Q: What surface does this minibinder cover on the regulatory protein ArsR from Spirochaetota?

Target: MTEEERKRCELRAHMFKALAHPLRIYMLEKLKERPRCVCEMAKELGVDKSIVSKYLTQLKNAGIIEDKKRGTLVEYHLAASCVLELASCAESSVLEVRKKRLMI

Starting binder: SAELKKIAITALILAIEFLKIYLNMMGSPKLNKVRKEYDKLSKEADDAIINGASKKELDKYNDEMDKLWDKALKQ

Predicted structure:
């Protein structure tokens, strides 16, 4: 494996890991509707601000979302909207393979 | 709700399948312990999905997979 191939593999792994959690997927669905701040997200999800902030940081570091100052608040925006389409595509493909295995 | 359970199943399947791909592509012996943990956890998670596990049980597996992902990426 070349150094460049390794770097791309690791980048993709970080993106997939960031996406592969139900709360993080749900947060991205909310950001698809409109931008949100940490407090608003935590209220909507019924989850501690610290957990939301941690997951927003993971999504930001993966390049999936970005932050934007709006007055005194930080507002989060979906930057790579294609990741939700990727998740849907992968879900459909993986579920079809598993459905065949389960015979349901 | 049924929607939230579907999201939990979807995320768990994605976590399992993408980590499998990563572990297969990375040839490091340092990942051998992670591969052993993956084999056990993925089997337990698959069985839970097949047997109609509750959302609470699926959330537990999702959190365990998230931790295993963290271990894998630390290499």
């Amino acid at each position: 494996m070349t150094e460049e191939e390794r770097k791309r593999c690791e980048l993709r792994a970080h993106m997939f890991k960031a996406l592969a959690h139900p709360l993080r997927i749900y947060m991205l669905e909310k950001l698809k509707e409109r931008p949100r701040c940490v407090c608003e997200m935590a209220k909507e999800l019924g989850v501690d601000k610290s957990i939301v902030s941690k997951y927003l940081t993971q999504l930001k570091n993966a390049g999936i979302i970005e932050d934007k100052k709006r007055g005194t608040l930080v507002e989060y925006h979906l930057a790579a909207s294609c990741v939700l389409e990727l998740a849907s595509c992968a879900e459909s493909s993986v579920l079809e393979v598993r459905k065949k295995r389960l015979m349901i | 709700s049924a929607e939230l359970k579907k999201i939990a199943i979807t995320a768990l399947i994605l976590a399992i399948e993408f980590l499998k791909i990563y572990l297969n592509m990375m040839g490091s012996p340092k990942l051998n312990k992670v591969r052993k943990e993956y084999d056990k956890l993925s089997k337990e998670a698959d069985d839970a999905i097949i047997n109609g596990a509750s959302k609470k049980e699926l959330d537990k597996y999702n959190d365990e997979m998230d931790k295993l992902w963290d271990k894998a990426l630390k290499q």

A: It covers a mostly helical surface: a stretch from target C9 to R24, including the loop bearing H21 and P22, and another from A90 to L102. All structures and outcomes here come from a prediction model rather than measurement, and real binding may differ.

Q: The first candidate changes binder F to E at position 18 and D to A at position 59. What happens?

A: F18, in helix 1, rests against target F16, while D59, in helix 3, grazes target P22. The candidate is inferior by the score, with no reliable placement. A charge beside an aromatic ring is probably unfavorable, though either mutation could contribute. The starting design remains the template, the best so far on which candidates are built.

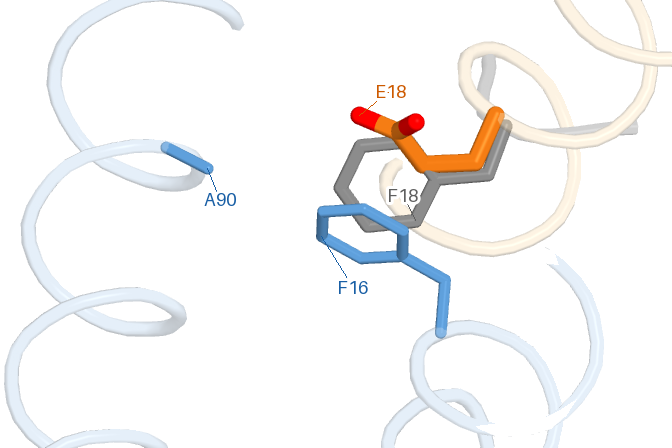
F to E at position 18 near target F16 and A90, with the old side chain gray, the new one orange and target residues blue. The close-ups each come from a single predicted structure, whose polar contacts are dashed; the description keeps to bonds found in a majority of the models.

Q: What about I to Y at position 50?

A: I50, in helix 2, lies against target L102. The score is essentially unchanged. Tyrosine meets the same leucine, apparently doing the same job, and is not adopted.

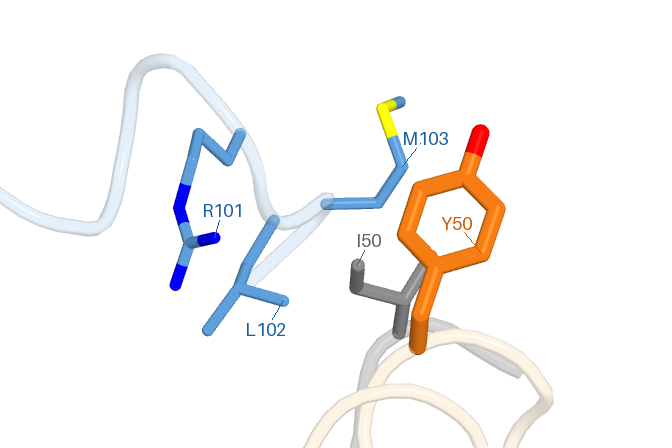
I to Y at position 50, beside target R101, L102 and M103.

Q: And A to I at position 11 with F to R at position 18?

A: A11 sits against target H21 and P22, and F18 against target F16. The predicted effect is strongly negative, and the binding arrangement becomes uncertain. Isoleucine may crowd the loop, and arginine again brings charge to a nonpolar contact.

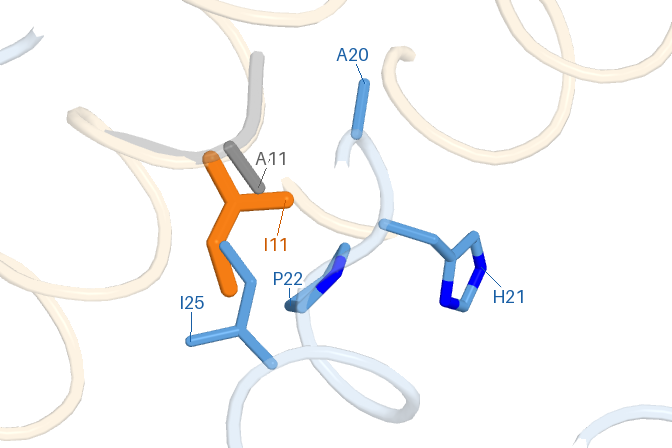
A to I at position 11, overlaid on the template's pose near target H21 and P22.

Q: How about A to S at position 15 and E to F at position 17?

A: A15 brushes target A20; E17 touches target V94 and forms a salt bridge with R98. This candidate scores about level, so the template stays. Serine still brushes A20, while phenylalanine finds no lasting partner, suggesting that the bridge is dispensable here.

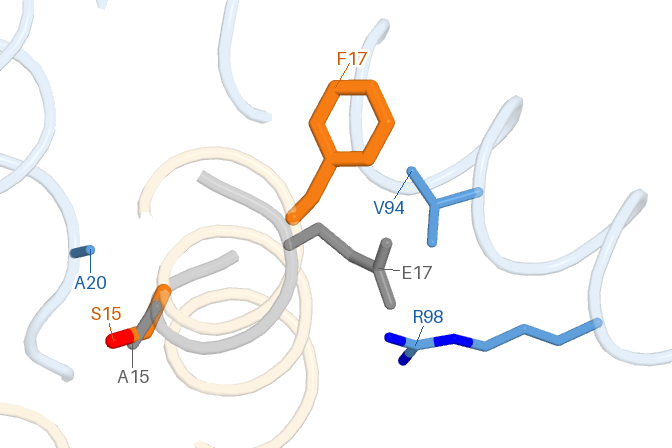
A to S at position 15 and E to F at position 17, with target A20, V94 and R98.

Q: In helix 3, what of D to Y at position 70 and L to W at position 73?

A: D70 pairs with the charge of target K17, and L73 leans on target H14 and K17. By the score, the result is far inferior, with no dependable docking. Losing the salt bridge, adding two bulky rings, or both could explain it.

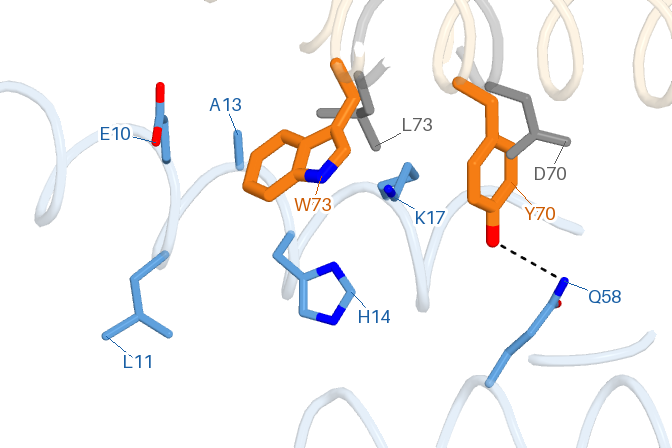
D to Y at position 70 and L to W at position 73, near target H14 and K17.

Q: What follows from A to M at position 15 and D to Q at position 46?

A: A15 lightly touches target A20, and D46, in helix 2, bridges to target R98. The predicted effect is large and negative, leaving the placement unresolved. Methionine may not fit where the smaller serine does, although the lost charge could also matter.

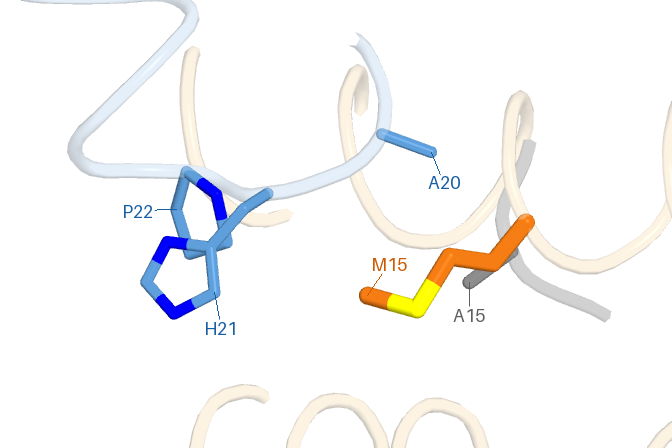
A to M at position 15, beside target A20, H21 and P22.

Q: And E to D at position 17 with D to G at position 63?

A: E17 meets target V94 and R98, while D63 hydrogen-bonds to target H21. The candidate scores as inferior and has no trustworthy pose. Since position 17 tolerates phenylalanine, suspicion falls on glycine, which removes the hydrogen-bonding side chain and may loosen helix 3.

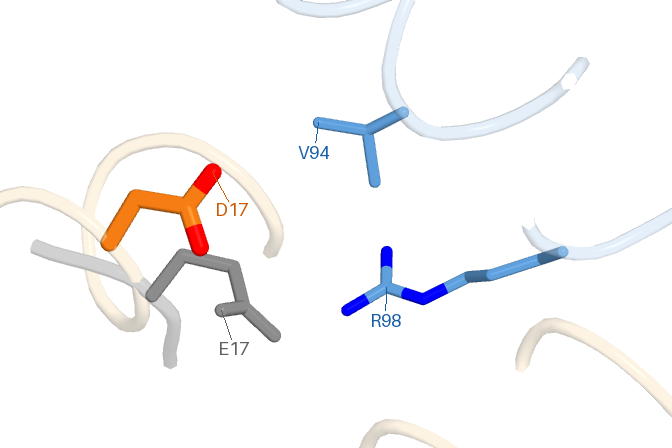
E to D at position 17, near target V94 and R98.

Q: What about D to Y at position 66 and L to D at position 73?

A: D66 forms salt bridges with target K17 and R24 and touches H21; L73 contacts target H14 and K17. The predicted effect is negative. Y66 lies against target K17, A20 and H21, hydrogen-bonding to R24 and the backbone of K17 and A20, while D73 pairs with K17. Other contacts shift, and binder D63 loses its bond to H21. The new interactions apparently fail to replace the old.

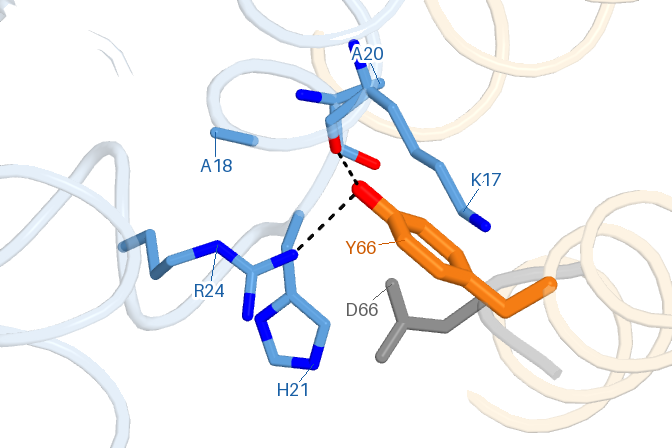
D to Y at position 66, among target K17, A20, H21 and R24.

Q: How do E to R at position 17 and N to Y at position 62 fare?

A: E17 contacts target V94 and R98, and N62 rests on target P22. The pair is inferior by the score, without a settled pose. Arginine may repel R98, or tyrosine may crowd the loop.

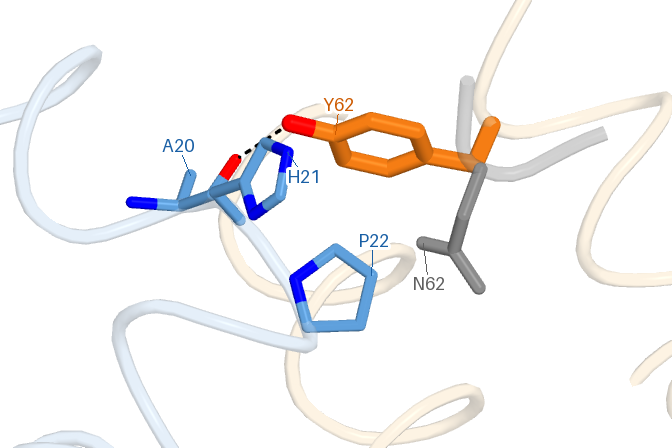
N to Y at position 62, beside target A20, H21 and P22.

Q: And E to R at position 3?

A: E3, early in helix 1, has no consistent target contact. The predicted effect is positive, and this candidate becomes the template. R3 forms a salt bridge with target E29, which likely explains the gain.

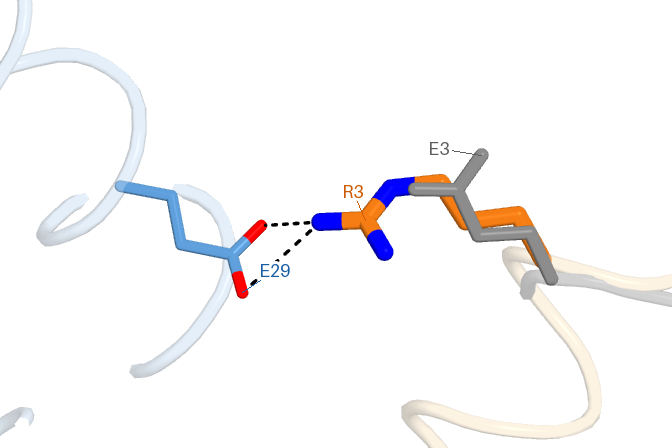
E to R at position 3, with target E29.

Q: What does W to Q at position 69 do?

A: W69 lies against target A13 and K17. This mutation alone makes the design far inferior by the score, and its placement unreliable. The broad ring probably supplies packing that a smaller, polar glutamine cannot.

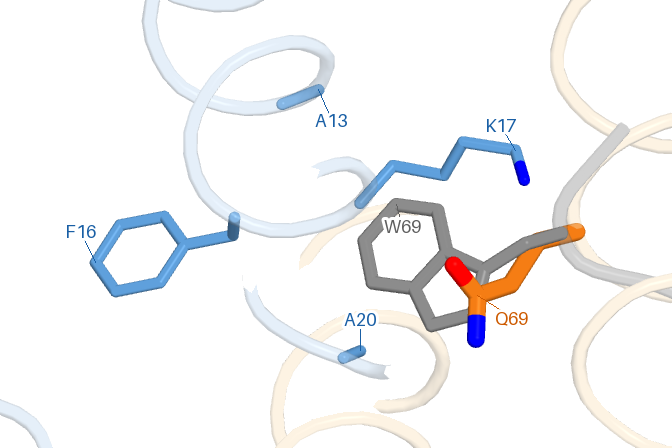
W to Q at position 69, near target A13, F16 and K17.

Q: What about I to L at position 13 and D to L at position 46?

A: In this template, I13 touches target L95 and R98, and D46 bridges to R98. The effect is predicted to be negative. L13 contacts target V94 and R98, while L46 only skims R98. The missing charge pair is a plausible cause, though it is not isolated.

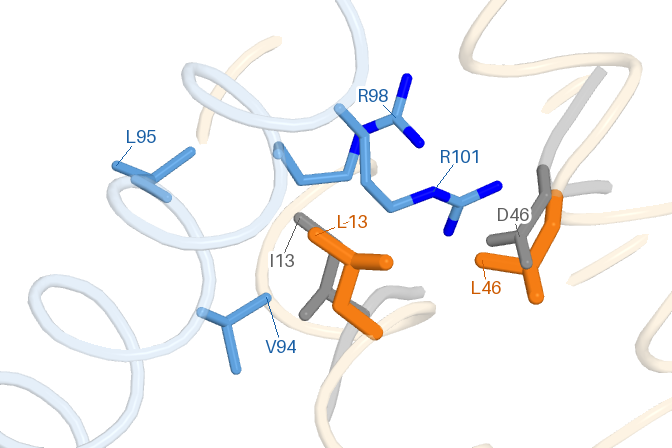
I to L at position 13 and D to L at position 46, with target V94, L95 and R98.

Q: And A to G at position 11 with L to I at position 14?

A: A11 nestles against target H21 and P22, while L14 now just grazes target A20 and A90. The candidate is much inferior by the score, with no clear docking. Glycine removes a contacting methyl group and may weaken the helix; isoleucine's branching may also fit poorly.

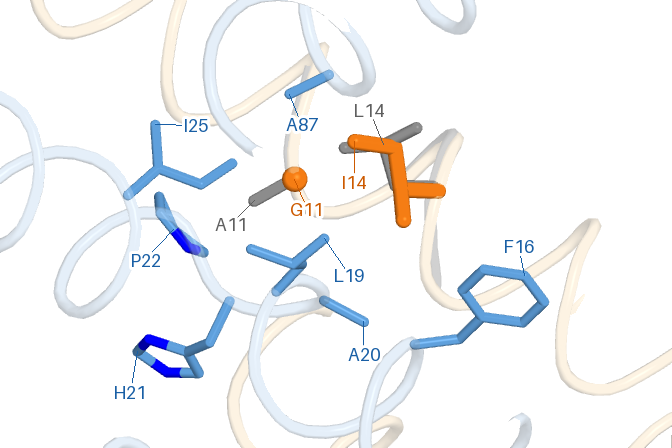
A to G at position 11 and L to I at position 14, near target A20, H21 and P22.

Q: How about I to P at position 9 with I to Y at position 50?

A: I9 has no stable target partner, and I50 here only brushes target R101. This candidate is superior by the score, and both mutations enter the template. Y50 lies against target L102. P9 makes no steady contact, but binder R3 and I7 now reach target Y26, and binder L4 reaches target L23. Since tyrosine alone is neutral in the starting design, proline may help by reshaping the start of helix 1, though it is never tried alone.

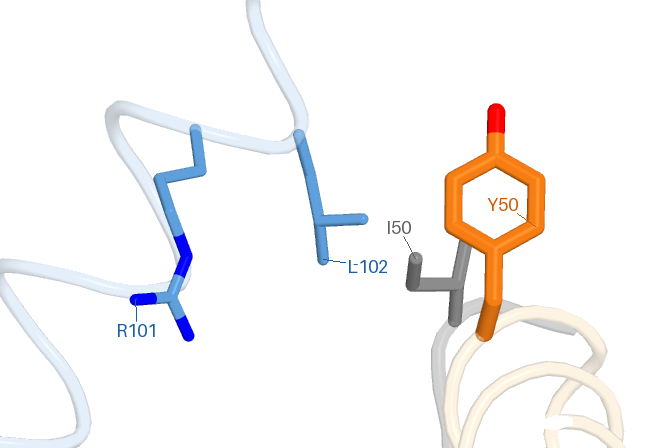
I to Y at position 50, beside target R101 and L102.

Q: What of T to I at position 10 and G to N at position 52?

A: T10 touches and hydrogen-bonds to target E91; G52, in a loop, has no regular contact. The predicted effect is positive, so the template takes both. I10 still lies against E91 without the hydrogen bond, and N52 gains no partner. The contacts do not explain the improvement.

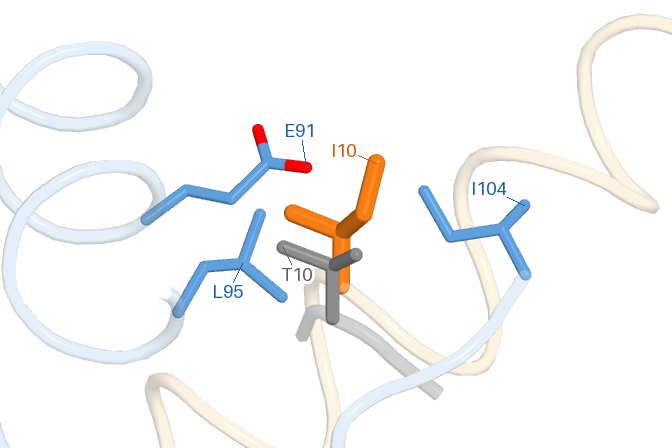
T to I at position 10, near target E91, L95 and I104.

Q: And I to V at position 21 with D to S at position 66?

A: I21 has no persistent contact, whereas D66 engages target K17, R24 and H21. The predicted effect is sharply negative. V21 also lacks a partner, and S66 merely grazes K17. Binder P9 and I10 gain contacts, but E17 loses target V94 and R98, and D63 its bond to H21. Removing the charge at position 66 is the likelier cause.

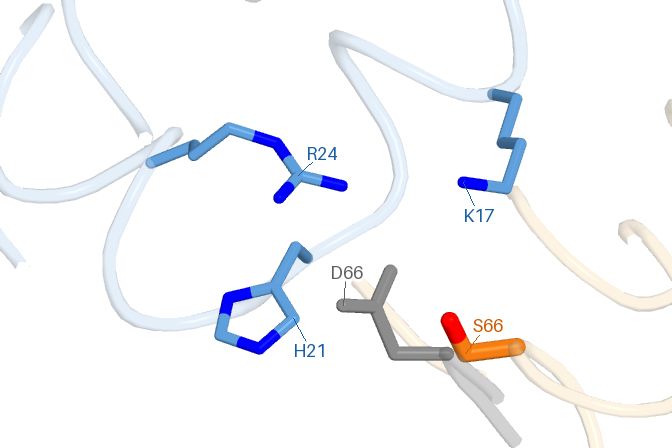
D to S at position 66, with target K17, H21 and R24.

Q: What about D to E at position 70?

A: D70 forms a salt bridge with target K17. The predicted effect is neutral, and the template keeps aspartate. Glutamate preserves the bridge, suggesting that side-chain length matters little here.

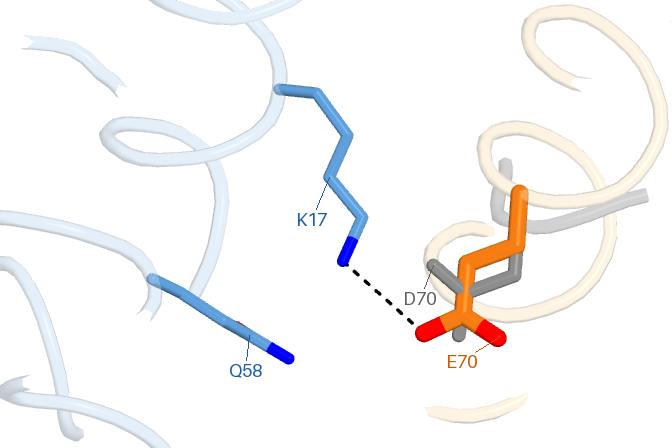
D to E at position 70, near target K17 and Q58.

Q: Which design is best overall?

A: It is the current template: SARLKKIAPIALILAIEFLKIYLNMMGSPKLNKVRKEYDKLSKEADDAIYNNASKKELDKYNDEMDKLWDKALKQ

It carries E to R at position 3, I to P at position 9, T to I at position 10, I to Y at position 50 and G to N at position 52. It is far superior to the start by the score, with a confidently predicted interface.

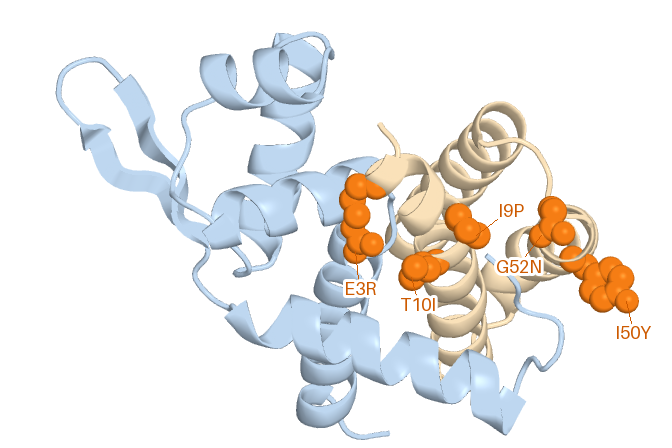
The whole final complex, with the target pale blue, the binder pale orange and side chains that differ from the start as orange spheres.

Q: What does this target want from a binder?

A: On binder helix 3, the predictions favor acidic residues: D66 facing target K17 and R24, D63 facing H21, and either acid at position 70 facing K17. Beside them, they favor the large ring of W69 and probably the nonpolar L73.

On helix 1, they favor R3 opposite target E29, small residues at positions 11 and 15 against the target loop, and F18 against target F16, with binder L4 and I7 covering target P22 and Y26. On helix 2, D46 appears to suit target R98. P9, I10, Y50 and N52 arrive in pairs, so their separate contributions remain uncertain.

The predictions disfavor replacing W69 with glutamine. Paired mutations also argue against charge at position 18, bulk against the target loop, glycine in the contacting helices, and removing the acids at positions 46, 66 and 70.